Designing a nanobody against ParE

The surface this nanobody covers lies on ParE, a plasmid stabilization system protein from Bacteroidota. It spans a strand edge and neighbouring helices, where acidic side chains lie among hydrophobic ones.

Target sequence: MKTYLSELAESQLLDLLDYLIYKWGVKVRDNFLTKLDLKIKQISKHPYSCPESKEFGNLFKCVVTKQTTFFYRVDKEQEEIEIITVFDTRRDPENRNLVE

Starting nanobody: DVQLVESGGGSVQAGGSLRLSCAASGKTYNVYTMGWFRQAPGKEREGVAAGRKFRRSTYYADSVKGRFTVSLDNAENTVYLQMNSLKPEDTALYYCAAGGIFGGDGYSPEGMDYWGQGTQVTVSS

Co-folded model of the target and the binder:
Amino acid sequence: MKTYLSELAESQLLDLLDYLIYKWGVKVRDNFLTKLDLKIKQISKHPYSCPESKEFGNLFKCVVTKQTTFFYRVDKEQEEIEIITVFDTRRDPENRNLVE
Amino acid sequence: DVQLVESGGGSVQAGGSLRLSCAASGKTYNVYTMGWFRQAPGKEREGVAAGRKFRRSTYYADSVKGRFTVSLDNAENTVYLQMNSLKPEDTALYYCAAGGIFGGDGYSPEGMDYWGQGTQVTVSS
């Protein structure tokens, strides 16, 4: 299936990548992108391979790292996956309604 | 380091169709925008069509709208250009190009970090 980012998820991802470079350097950013790419390839081939989210109805929850999780929906009719949000606990305390 | 490999060019009569493809390899997580440019002899290189790796939005030059369709396969890091209703003025060397996350808007040559070798498209009357 084709995988897309929502506007929100794209913004969250770009902000996260900038933060990782600033705080930890290019190597940490590249390692994160490698893991993200593997997860996107996984769900593109196996759309239901991540567990259903209890937090958000009709979404699936995919863990990329200990700190980063994304949520996605599957559109069977269009054969598309949309990543709705990306959360990272290191970057934005305001988006953590989650003391975690 | 990203490498771009184009295929699908060739010769066709006016009104015909061709499909170009371009696969990215290497550090493909640095690839965000992919698209097609073309250059006819004696002319400047111009943007044809482009898309963003994980976005549905696409760009088309006015001269190709309605005839050309760009699409991206995000999982395979491949961009396609379906060219229908081809005209002799579409004759050019077609380049695949890719830009990173920080490479700009991705619709101008200046915003592209990586370029293919080009594939010739020739449309005869």

Residues are numbered sequentially along each chain, not by an antibody scheme. Initially, the binder's CDR1 loop meets target Glu10 and Asp30, CDR2 runs beside target Tyr4 and Leu5, and CDR3 covers the target helix from Leu14 to Ile21.

All structures and mutation effects here are computed predictions, not measurements. Each variant mutates the template, the best binder so far, and is compared with it.

Problem: Y29A+F102R would impair predicted recognition of the target. True?

Solution: Not true; predicted recognition improves greatly, and this variant becomes the template. In CDR1, Tyr29 rests against target Asp30, whereas the smaller alanine meets target Leu33 and Asp37. In CDR3, Phe102 covers target Asp18 and Ile21, whereas arginine only grazes target Leu14. Binder Lys27 gains a salt bridge and binder Asn30 a hydrogen bond, both to target Asp30, while binder Tyr32 reaches target Leu5. CDR1 may settle better, though neither mutation is tested alone.

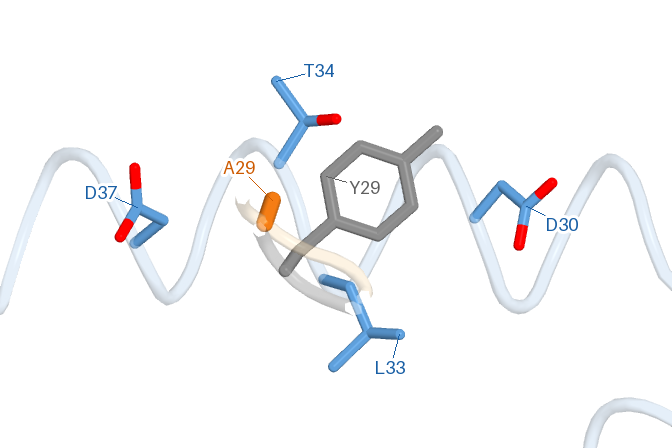
Y29A near target Asp30, Leu33 and Asp37, with the old side chain gray, the new one orange and target residues blue. Only one of the repeated predictions is pictured each time, with dashes for its possible hydrogen bonds; the text counts only contacts that most of the models share.

Problem: How does N30S+R56M affect the computed favourability of binding?

Solution: It drops sharply. The template's Asn30 hydrogen-bonds to target Asp30, and its Arg56, in CDR2, lies against target Tyr4 and forms a salt bridge with target Glu80. The variant cannot be placed reliably, so loss of these polar links is only a possible cause.

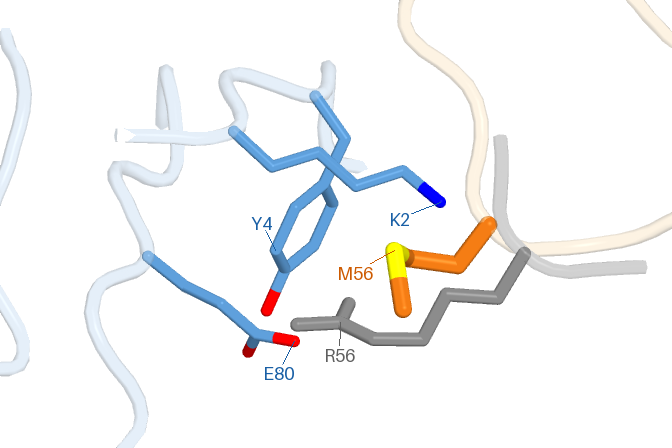
R56M with target Lys2, Tyr4 and Glu80.

Problem: What is A29Y+F54I likely to do to binding?

Solution: It is predicted to diminish it greatly. Binder Ala29 touches target Asp37. Binder Phe54, in CDR2, nestles among target Thr3, Tyr4, Leu5 and Ile40, with a backbone hydrogen bond to that leucine. No dependable arrangement emerges for the variant, so its contacts are unknown.

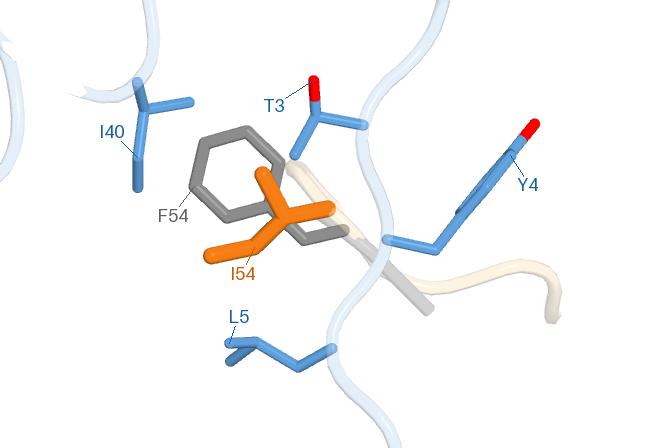
F54I with target Thr3, Tyr4, Leu5 and Ile40.

Problem: Assess whether N30I+G100T damages predicted binding.

Solution: It doesn't; predicted binding improves, and both mutations enter the template. Binder position 30 trades its hydrogen bond to target Asp30 for close contact with target Asp30 and Leu33, while binder Ala29 leaves that leucine. Position 100 in CDR3 makes no steady contact before or after. Isoleucine against leucine is a plausible hydrophobic gain, but threonine could also help by shaping its loop.

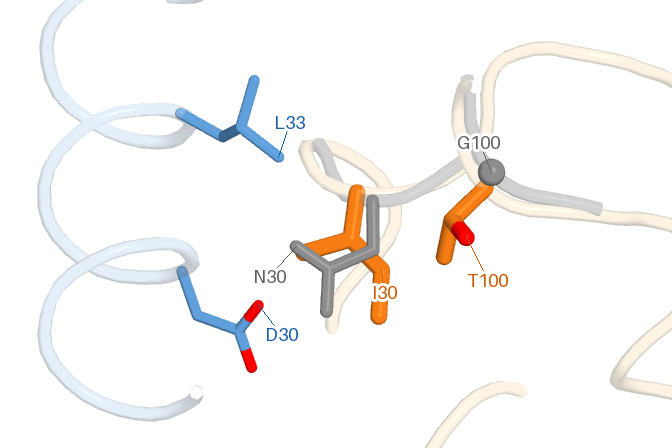
N30I+G100T with target Asp30 and Leu33.

Problem: What would you expect R55M+R102G to do to binding strength, if anything?

Solution: The prediction is weaker binding. In CDR2, methionine keeps Arg55's contact with target Leu5 and Glu10 but loses its hydrogen bond to the former's backbone and its salt bridge to the latter. Binder Gly102 only brushes target Leu14 and Asp18. The polar losses may outweigh a new hydrogen bond from the backbone of binder Ile101 to target Arg29.

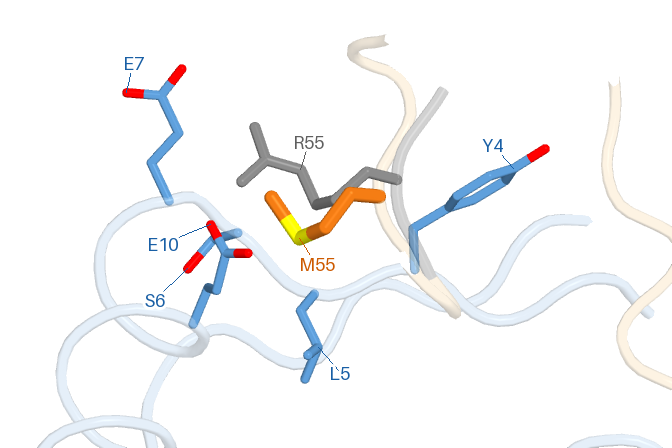
R55M with target Leu5, Glu7 and Glu10.

Problem: A29Y+R52Y would impair predicted recognition. True?

Solution: True, predicted recognition is impaired. Arg52 in CDR2 forms a salt bridge with target Glu10, whereas tyrosine finds no lasting partner. Binder position 29 shifts from target Asp37 to target Asp30 and Leu33, apparently crowding out binder Lys27 and Ile30. Binder Arg102 gains a salt bridge to target Asp18 and firmer contact with target Leu14, evidently too little to compensate.

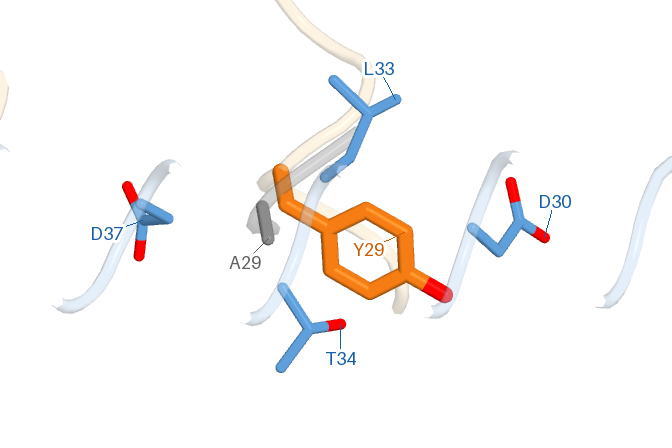
A29Y with target Asp30, Leu33 and Asp37.

Problem: How does Y32W+F54I affect the computed favourability of binding?

Solution: It falls steeply. Tyr32 in CDR1 touches target Leu5 and hydrogen-bonds to target Glu10; tryptophan, larger and lacking the hydroxyl, lies instead against target Leu33, Leu36 and Ile40. Binder Ile54 keeps the backbone bond to target Leu5 but loses target Tyr4 and Ile40. Both mutations may contribute.

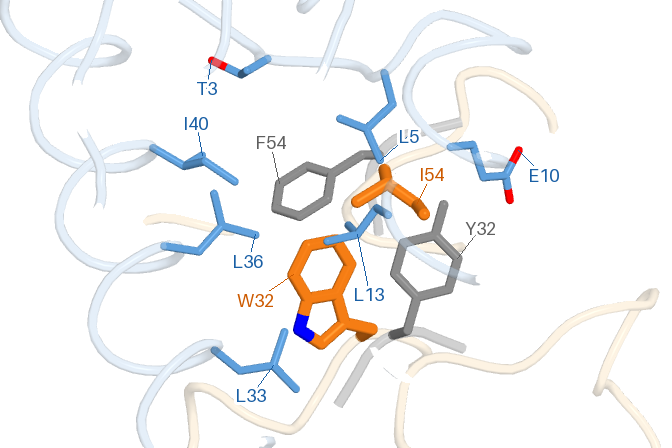
Y32W+F54I with target Leu5, Glu10, Leu33, Leu36 and Ile40.

Problem: What is R56M alone likely to do to binding?

Solution: It is predicted to diminish it greatly. Methionine still lies against target Tyr4 but, being neutral, loses the salt bridge to target Glu80. That charge pair therefore appears important, and its loss could also account for the N30S+R56M result.

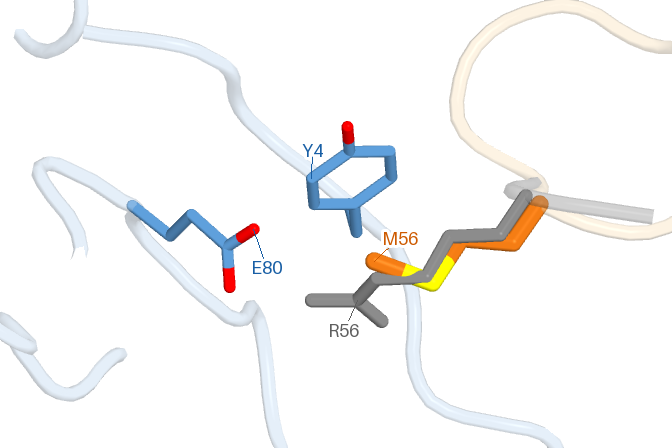
R56M with target Tyr4 and Glu80.

Problem: Assess whether I30P damages predicted binding.

Solution: It does; predicted binding suffers badly. Proline still meets target Asp30 and Leu33, but other contacts slip: binder Lys27 sits less snugly against target Asp30, binder Ala29 leaves target Asp37, and binder Ile101 leaves target Leu13. Proline's constrained backbone may distort CDR1 and shift the binder.

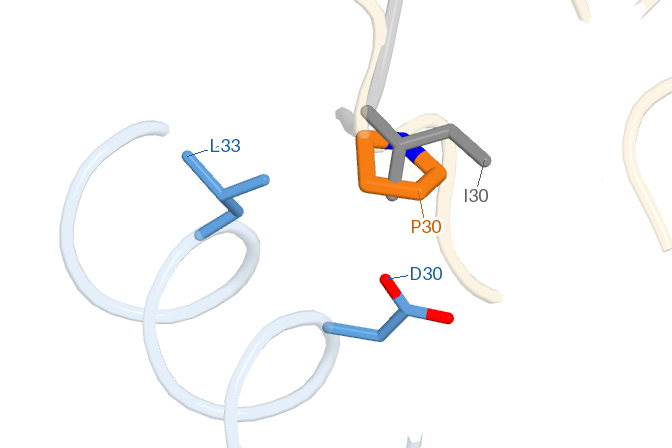
I30P with target Asp30 and Leu33.

Problem: What would you expect Y32R+F54L to do to binding strength?

Solution: Expect much weaker binding. Binder Arg32 forms a salt bridge with target Glu10 and reaches target Leu14, but gives up target Leu5. Binder Leu54 holds target Leu5 and Ile40 but exchanges target Tyr4 for Thr3. CDR1 also loses contacts with target Asp30 and Asp37. A new charge pair does not seem to make up for the fit of the aromatic rings.

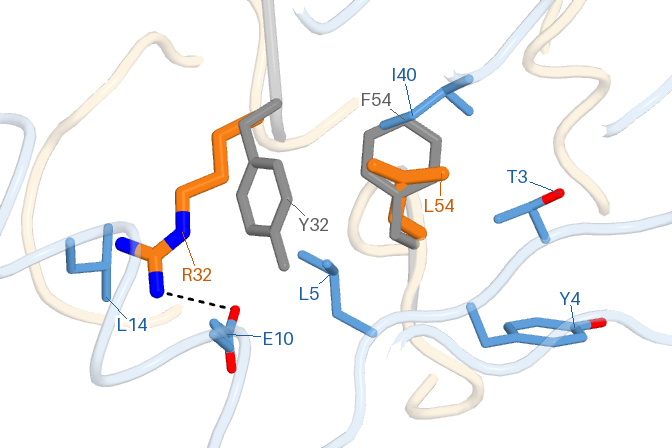
Y32R+F54L with target Tyr4, Leu5, Glu10, Leu14 and Ile40.

Problem: Y32L+G103S would impair predicted recognition. True?

Solution: True, predicted recognition declines. Binder Leu32 loses tyrosine's hold on target Leu5 and Glu10, hydrogen bond included, and only skims target Leu17 and Leu33. In CDR3, Ser103 loses glycine's faint contact with target Leu14, and Ile101 comes away from target Leu13 and Leu17. Either loop could be responsible.

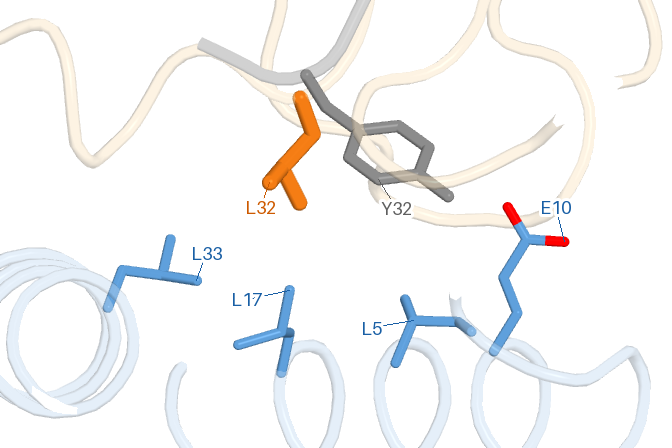
Y32L with target Leu5, Glu10, Leu17 and Leu33.

Problem: How does F54I alone affect the computed favourability of binding?

Solution: It goes down. Isoleucine retains the contact and backbone bond with target Leu5 but not the contacts with target Tyr4 and Ile40, which a broad ring seems better able to span. The larger fall with Y32W+F54I on this same template suggests that tryptophan adds its own cost.

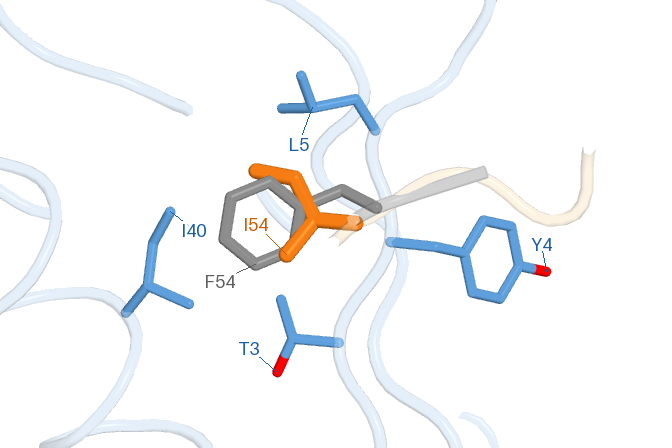
F54I with target Thr3, Tyr4, Leu5 and Ile40.

Problem: What is R102K+G103N likely to do to binding?

Solution: Likely nothing; predicted binding is about the same, and the template stays. Binder Lys102 grazes target Leu14 just as arginine does. Binder Asn103 meets that leucine more fully than glycine, with no evident net benefit.

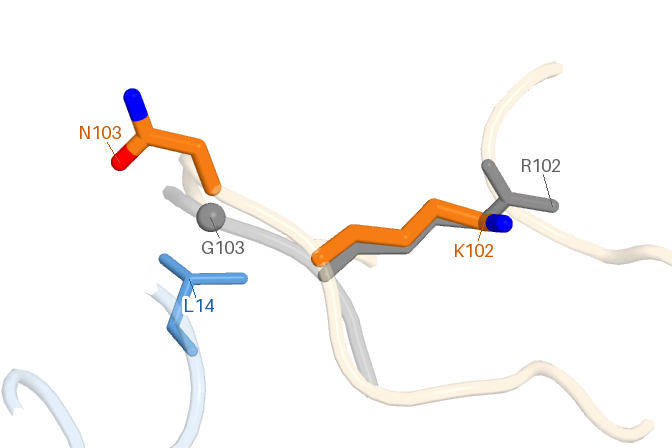
R102K+G103N with target Leu14.

Problem: Assess whether I101L damages predicted binding.

Solution: It doesn't; predicted binding improves, and Leu101 joins the template. Both side chains lie against target Leu13, Leu14 and Leu17, so the contacts do not explain the gain. Leucine branches farther from the backbone and may fit this hydrophobic patch more comfortably.

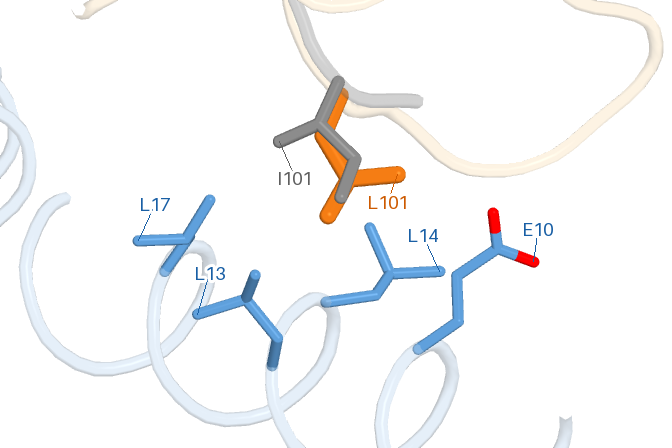
I101L with target Leu13, Leu14 and Leu17.

Problem: What would you expect F54V to do to binding strength?

Solution: Expect it to weaken greatly. Like isoleucine, valine keeps target Leu5 and the backbone bond but loses target Tyr4 and Ile40. Binder Ala29 picks up target Thr34 without rescuing the variant. Valine is probably too small to fill the ring's place.

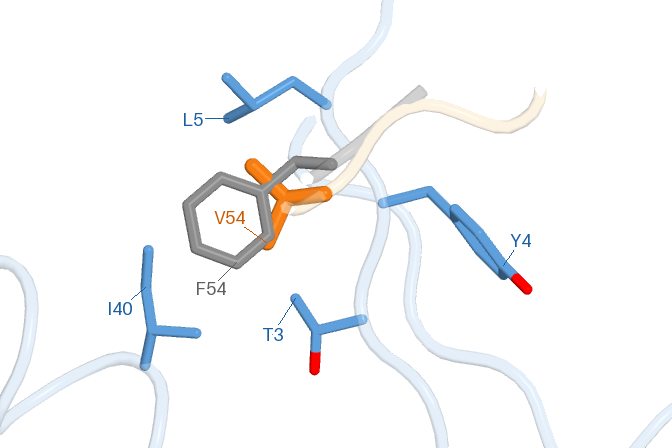
F54V with target Thr3, Tyr4, Leu5 and Ile40.

Problem: Y32R+T100K would impair predicted recognition. True?

Solution: True, and the predicted loss is large. Here binder Arg32 has no stable partner, forfeiting tyrosine's contacts with target Leu5 and Glu10. Binder Lys100 loses threonine's light touch on target Arg29, whose like charge may repel it. CDR1 also slips from target Asp30 and Asp37, though it gains contact with target Leu33.

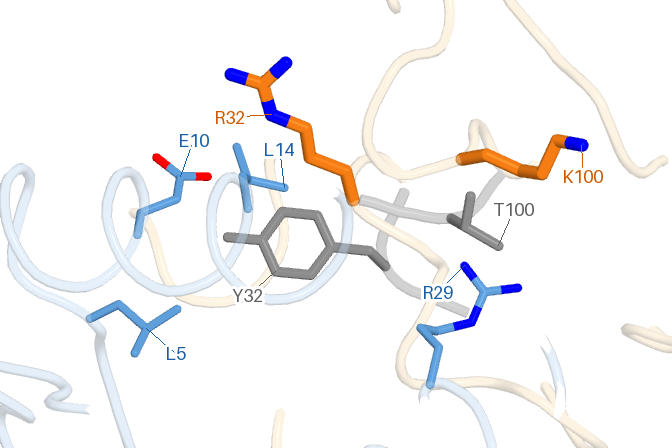
Y32R+T100K with target Leu5, Glu10, Leu14 and Arg29.

Problem: How does R55K+R102W affect the computed favourability of binding?

Solution: It drops sharply. Binder Lys55 forms salt bridges with target Glu7 and Glu10 but lacks arginine's contact and hydrogen bond with target Leu5. Binder Trp102 leaves target Leu14 for target Leu17, Arg29 and Leu33, while binder Ile30 loses target Leu33 and binder Tyr32 loses target Leu5. Charge alone may be insufficient at position 55, or tryptophan may displace CDR1.

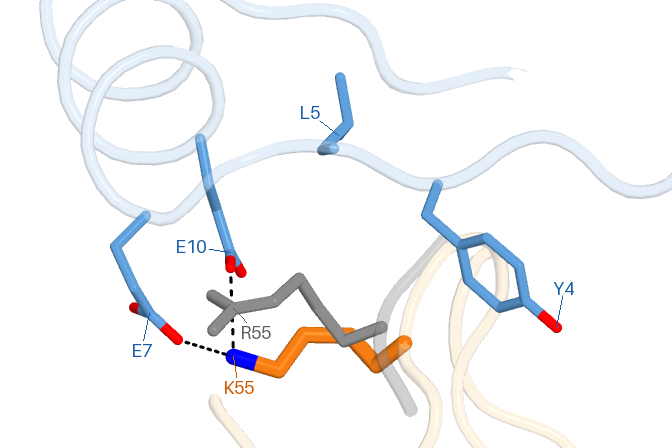
R55K with target Leu5, Glu7 and Glu10.

Problem: What is A29L+G103N likely to do to binding?

Solution: It is predicted to diminish it greatly. Binder Leu29 keeps target Asp37 and adds target Thr34, and binder Asn103 settles against target Leu14, but binder Ile30 loses target Asp30 and Leu33. Binder Lys27 also approaches the like charge of target Arg29. Since G103N is tolerated alongside R102K, bulk at position 29 is the likelier cause.

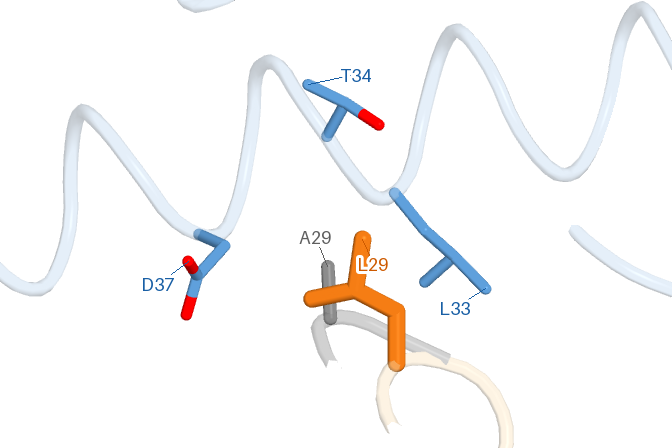
A29L with target Leu33, Thr34 and Asp37.

The best design overall carries Y29A+N30I+G100T+I101L+F102R. Its interface is modelled with confidence, and its predicted binding is far better than that of the starting nanobody.

Final sequence: DVQLVESGGGSVQAGGSLRLSCAASGKTAIVYTMGWFRQAPGKEREGVAAGRKFRRSTYYADSVKGRFTVSLDNAENTVYLQMNSLKPEDTALYYCAAGTLRGGDGYSPEGMDYWGQGTQVTVSS

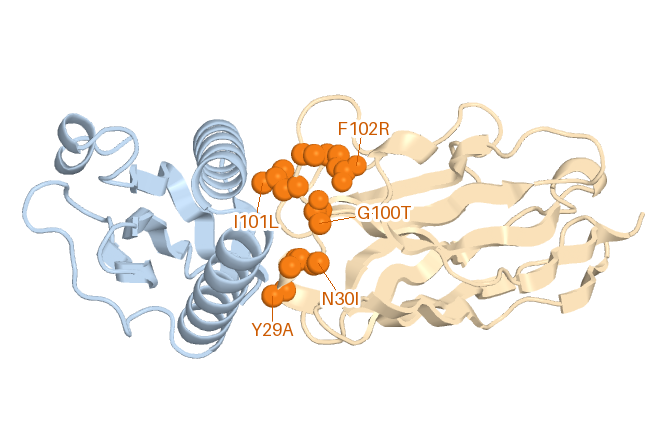
The whole final complex, with the target pale blue, the binder pale orange and side chains that differ from the start as orange spheres.

Against this target, the predictions favor a CDR2 that pairs with the strand edge and presents positive charges to the surrounding acids. Single mutations support binder Phe54, whose ring spans target Tyr4, Leu5 and Ile40, and binder Arg56, which pairs with target Glu80. Paired mutations suggest keeping binder Tyr32, Arg52 and Arg55 around target Glu10. Binder Lys27 and Lys53 form salt bridges with target Asp30 and Asp37 respectively, though neither is varied.

On the helices, the predictions favor leucine at binder position 101 against target Leu13, Leu14 and Leu17 and, less certainly, a small binder Ala29 beside a hydrophobic Ile30. They disfavor proline at binder position 30, isoleucine or valine at 54 and neutral methionine at 56, and probably also bulk at 29 and replacement of the tyrosine at 32.